# Reading a nanobody interface on a MarR family regulator

The target was a MarR family transcriptional regulator from Paraburkholderia, possibly just one domain of it. The binder was a nanobody, numbered here sequentially along its chain.

Target sequence: MKIAQQETAVAAFHEHVPSISSTQCGVILDAIQPGHDYSMSELVEMTGLQKSSISARLNKMRADGVLEHGPERKCRISGRTINPVRRKTA

Starting nanobody: EVQLVESGGGLVQAGESLRLSCAASGSTFPINWAGWYRQPPGKQREGVAAIYRSGATGYAESVKGRFAISKANAKNTVYLQMNSLRPEDTAVYYCKVSIDFRFYWGQGTQVTVSS

The predicted pose of the binder on its target:
Amino acid sequence: MKIAQQETAVAAFHEHVPSISSTQCGVILDAIQPGHDYSMSELVEMTGLQKSSISARLNKMRADGVLEHGPERKCRISGRTINPVRRKTA
Amino acid sequence: EVQLVESGGGLVQAGESLRLSCAASGSTFPINWAGWYRQPPGKQREGVAAIYRSGATGYAESVKGRFAISKANAKNTVYLQMNSLRPEDTAVYYCKVSIDFRFYWGQGTQVTVSS
Repeated sequence: MKIAQQETAVAAFHEHVPSISSTQCGVILDAIQPGHDYSMSELVEMTGLQKSSISARLNKMRADGVLEHGPERKCRISGRTINPVRRKTA
Repeated sequence: EVQLVESGGGLVQAGESLRLSCAASGSTFPINWAGWYRQPPGKQREGVAAIYRSGATGYAESVKGRFAISKANAKNTVYLQMNSLRPEDTAVYYCKVSIDFRFYWGQGTQVTVSS
């Protein structure tokens, strides 16, 4: 069970490397500028989070209607064709 | 605490060049990623250029071939070289950087291009 007071203190202690799901979603959302799209590999380089962590959070945020896939393009890191993510407009 | 200092903006004539700088201080960690954004008068902020940790770059279509983003890791500084400037490039330019799992925005610097 989460206790807001304890999680605030723990979150401050763990600022160097984010460890909880909501903090990682916040970092990813801060990377994602409205009106722009990003591949998974681009988000890894931007945030420093592990690919598996980004994958899981992107899946959740798409399911929640926060993010969506954009048109196919070449990934700026890998050069592979990908469907980037972007913020879903209301 | 991280501080970003943007510089290099100003008023120029169409066809001229400007070089924007964004220097990060107050951190022992390097810039991992950087981007330049701009907000034209009365319009939404839009992305201009980005540089990734790998050295890969991306540009808005409207600036490809004219603008170049670069990073000097030893100085923790990001640059935007803006060549062949046009009146439609007039905007407040912002740097955004990633340092140690956090993102920071610069204060913005005005670039005005007259014909």

The site spanned two helical stretches of the target, around D30 and A31 and from E42 to T47, along with neighbouring loops. All three of the nanobody's CDR loops reached it, as did part of the framework.

Every structure and outcome here was computed, with binding judged from predicted complexes and not measured. A script chose the edits, always in the nanobody. Each candidate was built from the reference, the best design up to that point, and compared with it.

## CDR3 and CDR2 along the target's E45 and M46

The first candidate combined S98T and F101Y in CDR3. S98 had hydrogen-bonded to the target's M46 backbone, while F101 lay against target H16, V17, P18, G48 and L49. It ranked far below the starting design, with no reliable binding pose. Both edits looked conservative, but a branched side chain or an added hydroxyl may be awkward in close quarters.

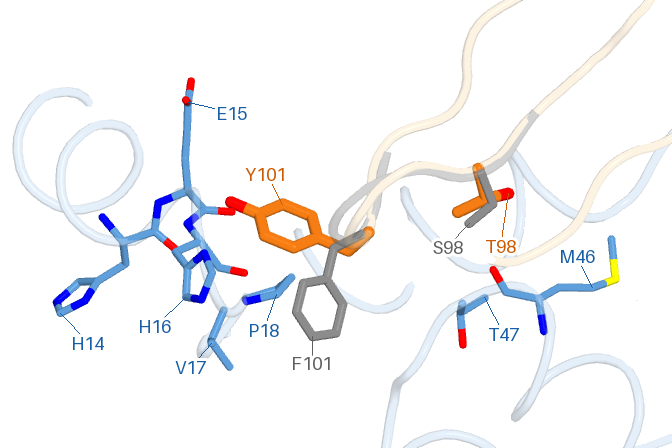
F101Y and S98T overlaid on the reference pose near target H16, V17, P18 and M46, with old side chains gray, new ones orange and target residues blue. These views use one predicted model apiece and draw its polar contacts as dashes; the description keeps to bonds found in a majority of the models.

Next came R53K, S54V and K96H. R53 and S54 had bonded through their backbones to target E45, with S54 also using its hydroxyl, and K96 had bonded to the backbone of target D30 and A31. Predicted binding was much worse, and the model could not place the nanobody with confidence. Valine lacks the hydroxyl and histidine lacks lysine's reach, so either could have cost a polar anchor.

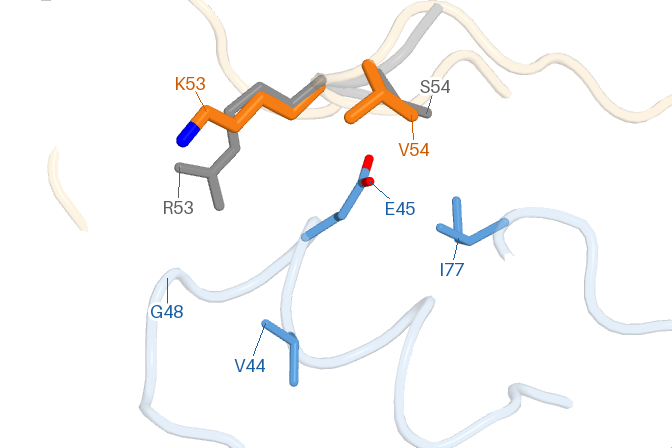
R53K and S54V overlaid on the reference pose beside target V44, E45 and G48.

R53L and F103L changed one residue that bonded to target E45 through its backbone and another that rested on target D30, A31, M46 and T47. The pair scored far below the reference, and its pose was uncertain. Leucine may have been too small to bridge both helices as the ring had, though the edits could not be separated.

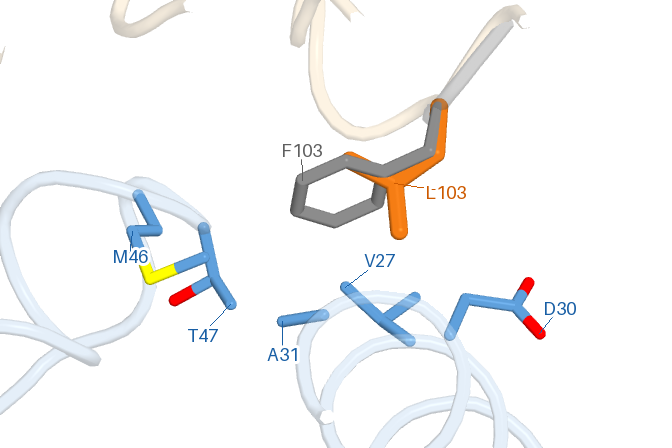
F103L overlaid on the reference pose among target V27, D30, A31, M46 and T47.

Another candidate carried F29K, S54V and F103W. F29 had touched target H16, S54 had bonded to target E45, and F103 had spanned the helices. This one ranked much lower, without a dependable pose. The missing hydroxyl, the larger ring and the new charge were all possible causes.

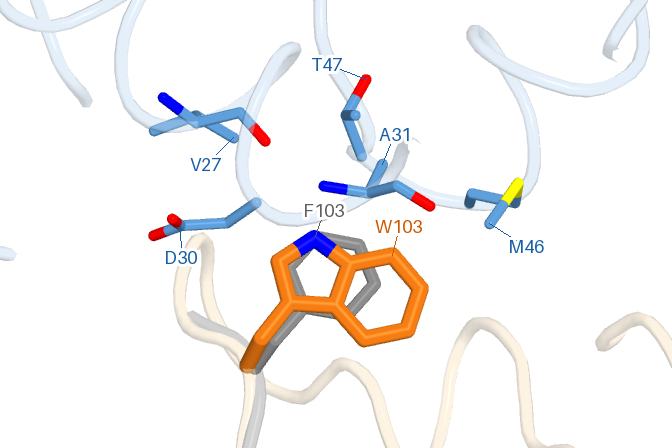
F103W overlaid on the reference pose, with target V27, D30, A31 and M46.

W33F, S98Q and F103V all bordered target M46: W33 and F103 had leaned on it, and S98 had bonded to its backbone. Together they were predicted to destabilize the complex severely, and no clear arrangement emerged. Shrinking both aromatic residues plausibly left the methionine poorly covered.

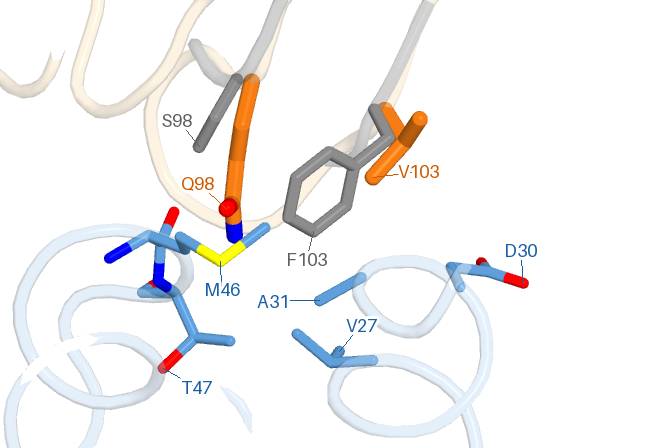
F103V and S98Q overlaid on the reference pose around target A31, M46 and T47.

The following candidate made A56T, S98N and D100N. A56 had only grazed target R76 and I77, S98 had bonded to the target's M46 backbone, and D100 to target H16. It ranked higher and became the reference.

The pose shifted. N98 kept the backbone bond and also nestled against M46 and T47, T56 settled on I77, and N100 had no lasting partner. The nanobody's unedited N32 gained bonds to the backbone of target E45 and M46. A closer fit along this helix probably outweighed the lost H16 bond, although no single edit could be credited.

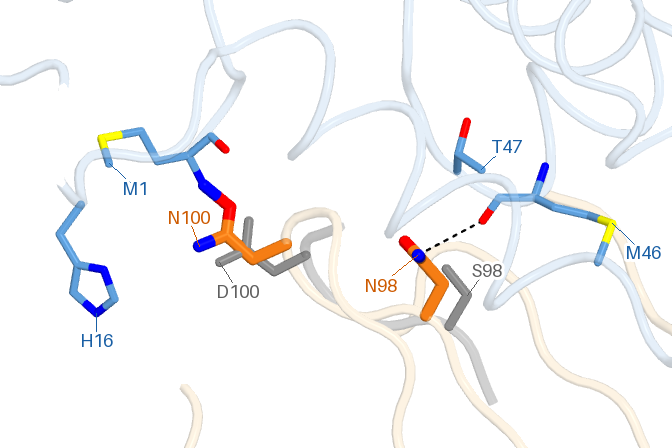
S98N and D100N with target H16, M46 and T47.

## CDR1 and its neighbours around the target's M46

N32L, F101E and F103Y were tried together. N32 had bonded to the backbone of target E45 and M46, F101 now touched only target G48, and F103 still bridged the helices. The candidate scored far below the new reference and gave no trustworthy pose. Leucine's side chain cannot hydrogen-bond, and the other edits brought polar groups to a fairly greasy surface, so several explanations fitted.

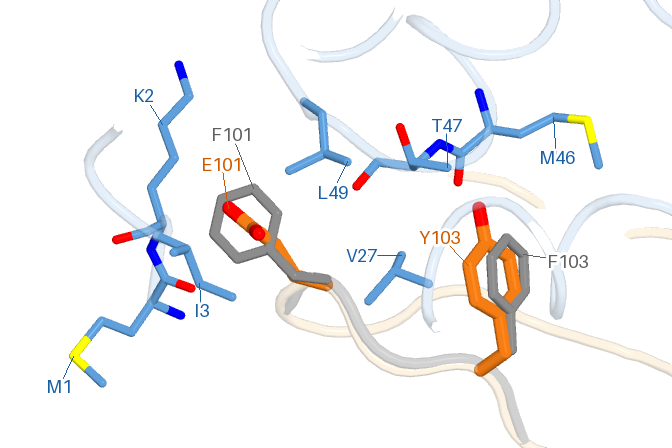
F103Y and F101E overlaid on the reference pose near target V27, M46, T47 and L49.

W33R replaced a ring lying on target M46, and N100W enlarged a residue without a regular partner. Binding was predicted to be much worse, with the placement unresolved. Charged arginine was probably a poor cover for methionine, though the bulk at position 100 could also have interfered.

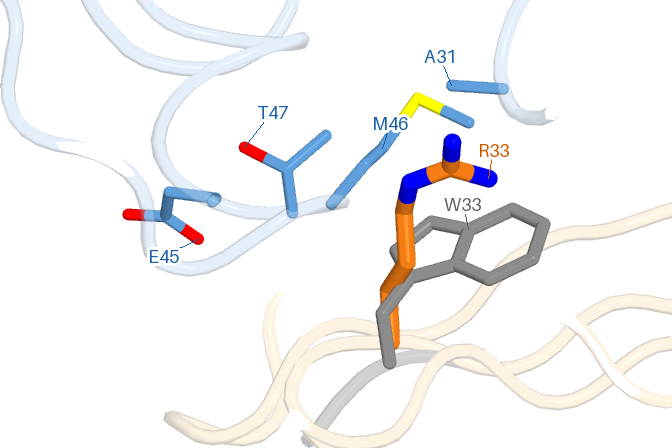
W33R overlaid on the reference pose beside target A31, E45 and M46.

N32H, R53W and K96F brought rings to three polar positions. N32 had bonded to the backbone of target E45 and M46, R53 to E45, and K96 to the target's D30 backbone. The result ranked lower, and the nanobody adopted a different pose. H32 touched M46, W53 moved to target D30, A31 and Q33, bonding to the D30 backbone, and F96 met target F13. These contacts apparently did not repay the loss of the original hydrogen bonds.

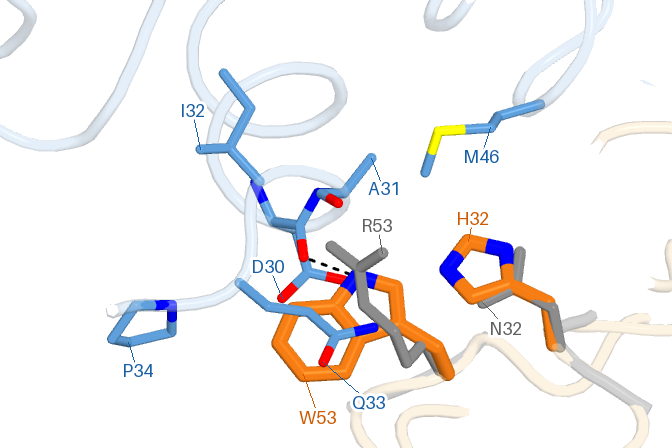
R53W and N32H near target D30, A31, Q33 and M46, with the old binder overlaid on the new pose.

N32K and N98L replaced the asparagines that bonded to the target backbone, at E45 and M46 for N32 and at M46 for N98. This candidate ranked far lower and could not be docked convincingly. Short amides likely suited those backbone groups better than a long lysine or a nonpolar leucine.

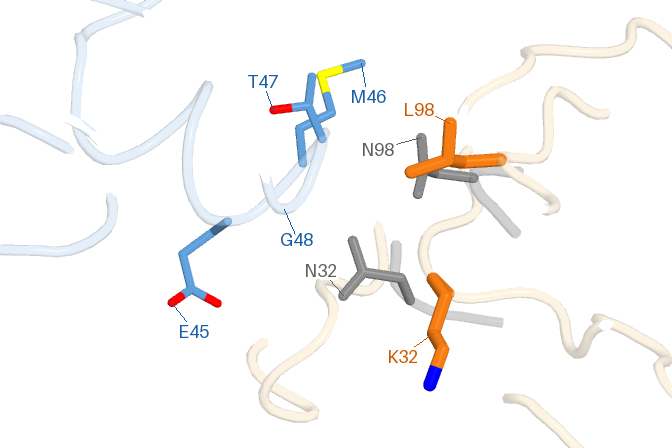
N98L and N32K beside target E45, M46 and T47.

## The flanks of the site and the target's E45

G58S was paired with F101I. G58 had made no consistent contact, and F101 had rested on target G48. The pair was predicted to bind better and was carried forward. I101 lay against target V27 and L49, while S58 just brushed target R76. A branched aliphatic side chain seemed a good match for those hydrophobic residues, but the serine may have contributed too.

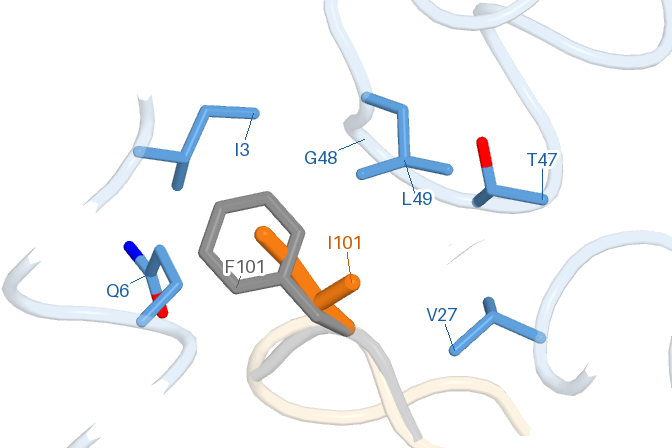
F101I near target V27, G48 and L49, with the old binder overlaid on the new pose.

R53V and S54K changed the CDR2 residues hydrogen-bonded to target E45. They scored far below the reference. Both new residues still touched E45, but their hydrogen bonds to it were gone, as was N32's bond to the target's M46 backbone. Although lysine offered an opposite charge, the glutamate seemed to need precisely placed donors more.

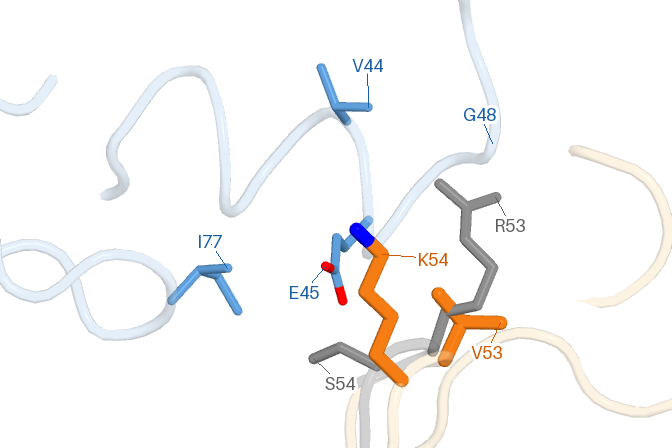
S54K and R53V beside target V44, E45 and G48.

F29S altered a residue that no longer had a steady partner, and I101Y replaced the side chain on target V27 and L49. The candidate ranked lower. S29 stayed out of regular contact, and Y101 touched G48 instead, as phenylalanine had. Losing the hydrophobic fit was the likelier cause, though an effect of S29 on loop shape remained possible.

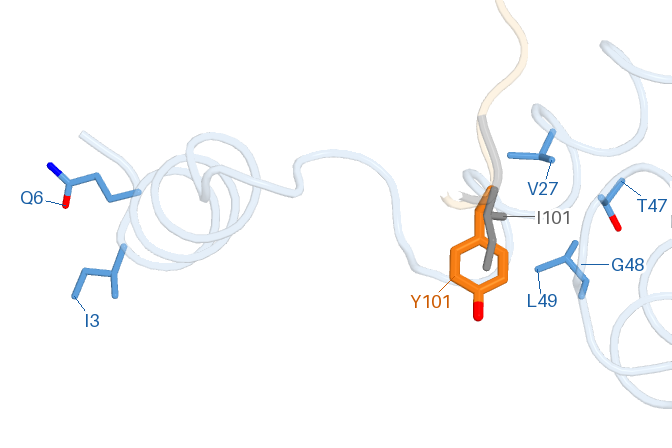
I101Y with target V27, G48 and L49.

R53A, N98T and N100D followed. R53 had bonded to target E45 through its backbone, N98 had held target M46 and T47, and N100 had lacked a stable contact. A large destabilization was predicted, and the pose was unreliable. Threonine may have fitted less well than asparagine, or the restored negative charge may have been unwelcome.

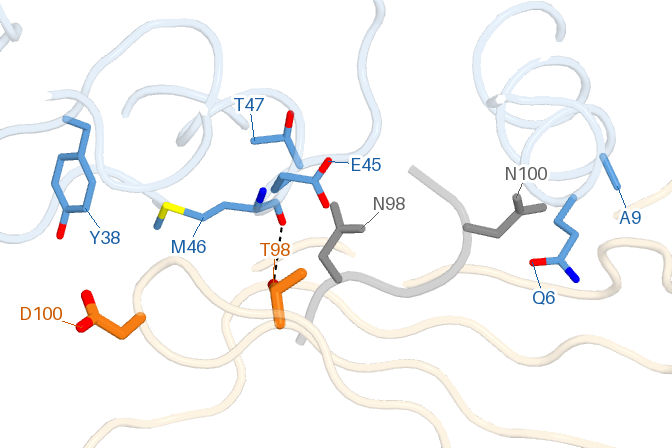
N98T and N100D near target E45, M46 and T47.

## Across both target helices

N32T, S54G and F103P each removed a contacting side chain. N32 had bonded to the backbone of target E45 and M46, S54 to E45, and F103 had covered target V27, D30, A31, M46 and T47. The candidate scored far lower, with no credible pose. Besides giving up side-chain contacts, glycine and proline may have altered the loops' shapes.

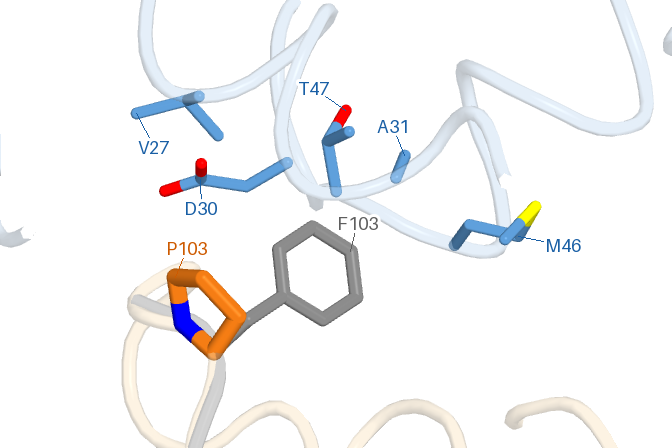
F103P overlaid on the reference pose among target V27, D30, A31 and M46.

R53K, N98T and I101Y revisited the backbone bond to target E45, the grip on target M46 and T47, and the contact with target V27 and L49. This combination was predicted to bind much worse. K53 and T98 kept their hydrogen bonds, but T98 no longer pressed against M46, Y101 reached only G48, and N32 lost its M46 bond. Looser packing at both CDR3 positions offered a plausible explanation.

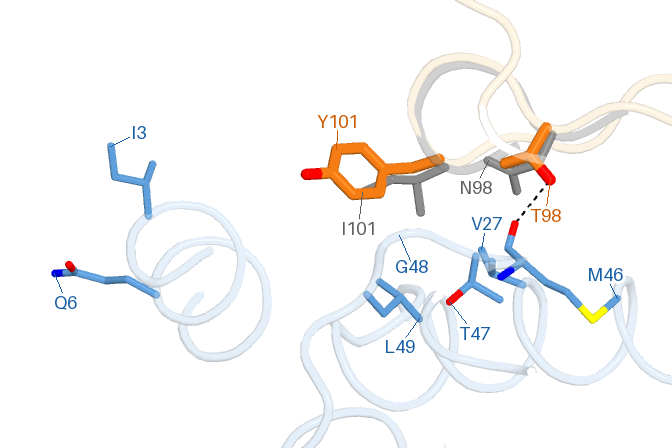
I101Y and N98T with target V27, M46, G48 and L49.

S54R and F103W enlarged the serine bonded to target E45 and the ring between the helices. The candidate ranked far lower. R54 formed a salt bridge with E45, and W103 bonded to the target's V27 backbone but left T47. Meanwhile, the hydrogen bonds from positions 53 and 54 to E45 and from N98 to M46 disappeared. The larger side chains probably gained their contacts by displacing more useful ones.

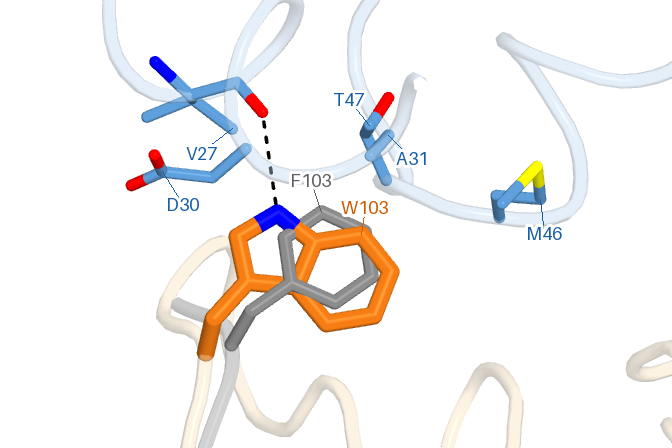
F103W among target V27, D30, A31, M46 and T47.

W33Y was combined with R53A. W33 had lain on target M46, and R53 had bonded to target E45 through its backbone. The candidate scored above the reference and replaced it.

Y33 still covered M46, and A53 kept the backbone bond while sitting against E45. S58 now rested on target R76, and K96 regained its bond to the target's A31 backbone, though N32 lost its M46 bond. Smaller side chains may have let the surfaces settle together. Since R53A had also appeared in a much lower-ranked candidate, its effect likely depended on the accompanying edits.

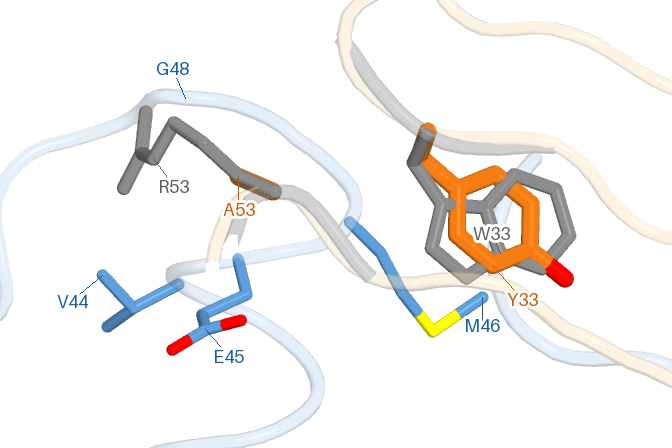
R53A and W33Y beside target V44, E45 and M46.

## The interface as a whole

That last candidate was the best overall. It carried W33Y, R53A, A56T, G58S, S98N, D100N and F101I, ranked far above the starting design, and had a confidently predicted interface.

Final nanobody: EVQLVESGGGLVQAGESLRLSCAASGSTFPINYAGWYRQPPGKQREGVAAIYASGTTSYAESVKGRFAISKANAKNTVYLQMNSLRPEDTAVYYCKVNINIRFYWGQGTQVTVSS

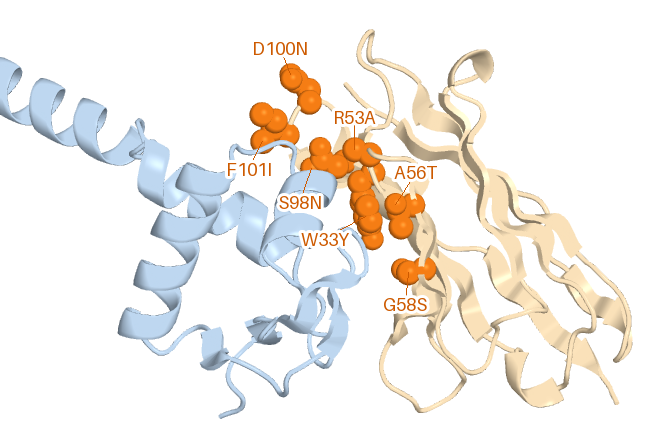
The whole final complex, with the target pale blue, the binder pale orange and side chains that differ from the start as orange spheres.

The predictions favored short, well-placed polar groups around target E45 and M46. That meant serine at binder position 54, asparagines at 32 and 98, and an intact backbone bond at 53, where alanine was enough. Binder K96 anchored the other helix through the backbone of target D30 and A31.

They also favored an aromatic residue at binder position 33 over target M46, phenylalanine at 103 across both helices, and isoleucine at 101 against target V27 and L49. Binder T56 and S58 met target I77 and R76 at the edge. Binder Y52 (on target E42, E45, M46 and I77), Y37 (on Q33) and G47 (bonded to H36) also contributed contacts but were never varied.

The computed results argued against long, positively charged side chains at binder position 54, tyrosine at 101, and replacing N32, K96 or F103. Because edits always came in groups, these preferences were inferences, but the pattern favored preserving the close hydrogen bonds around the target's E45 and M46 over adding bulk or charge.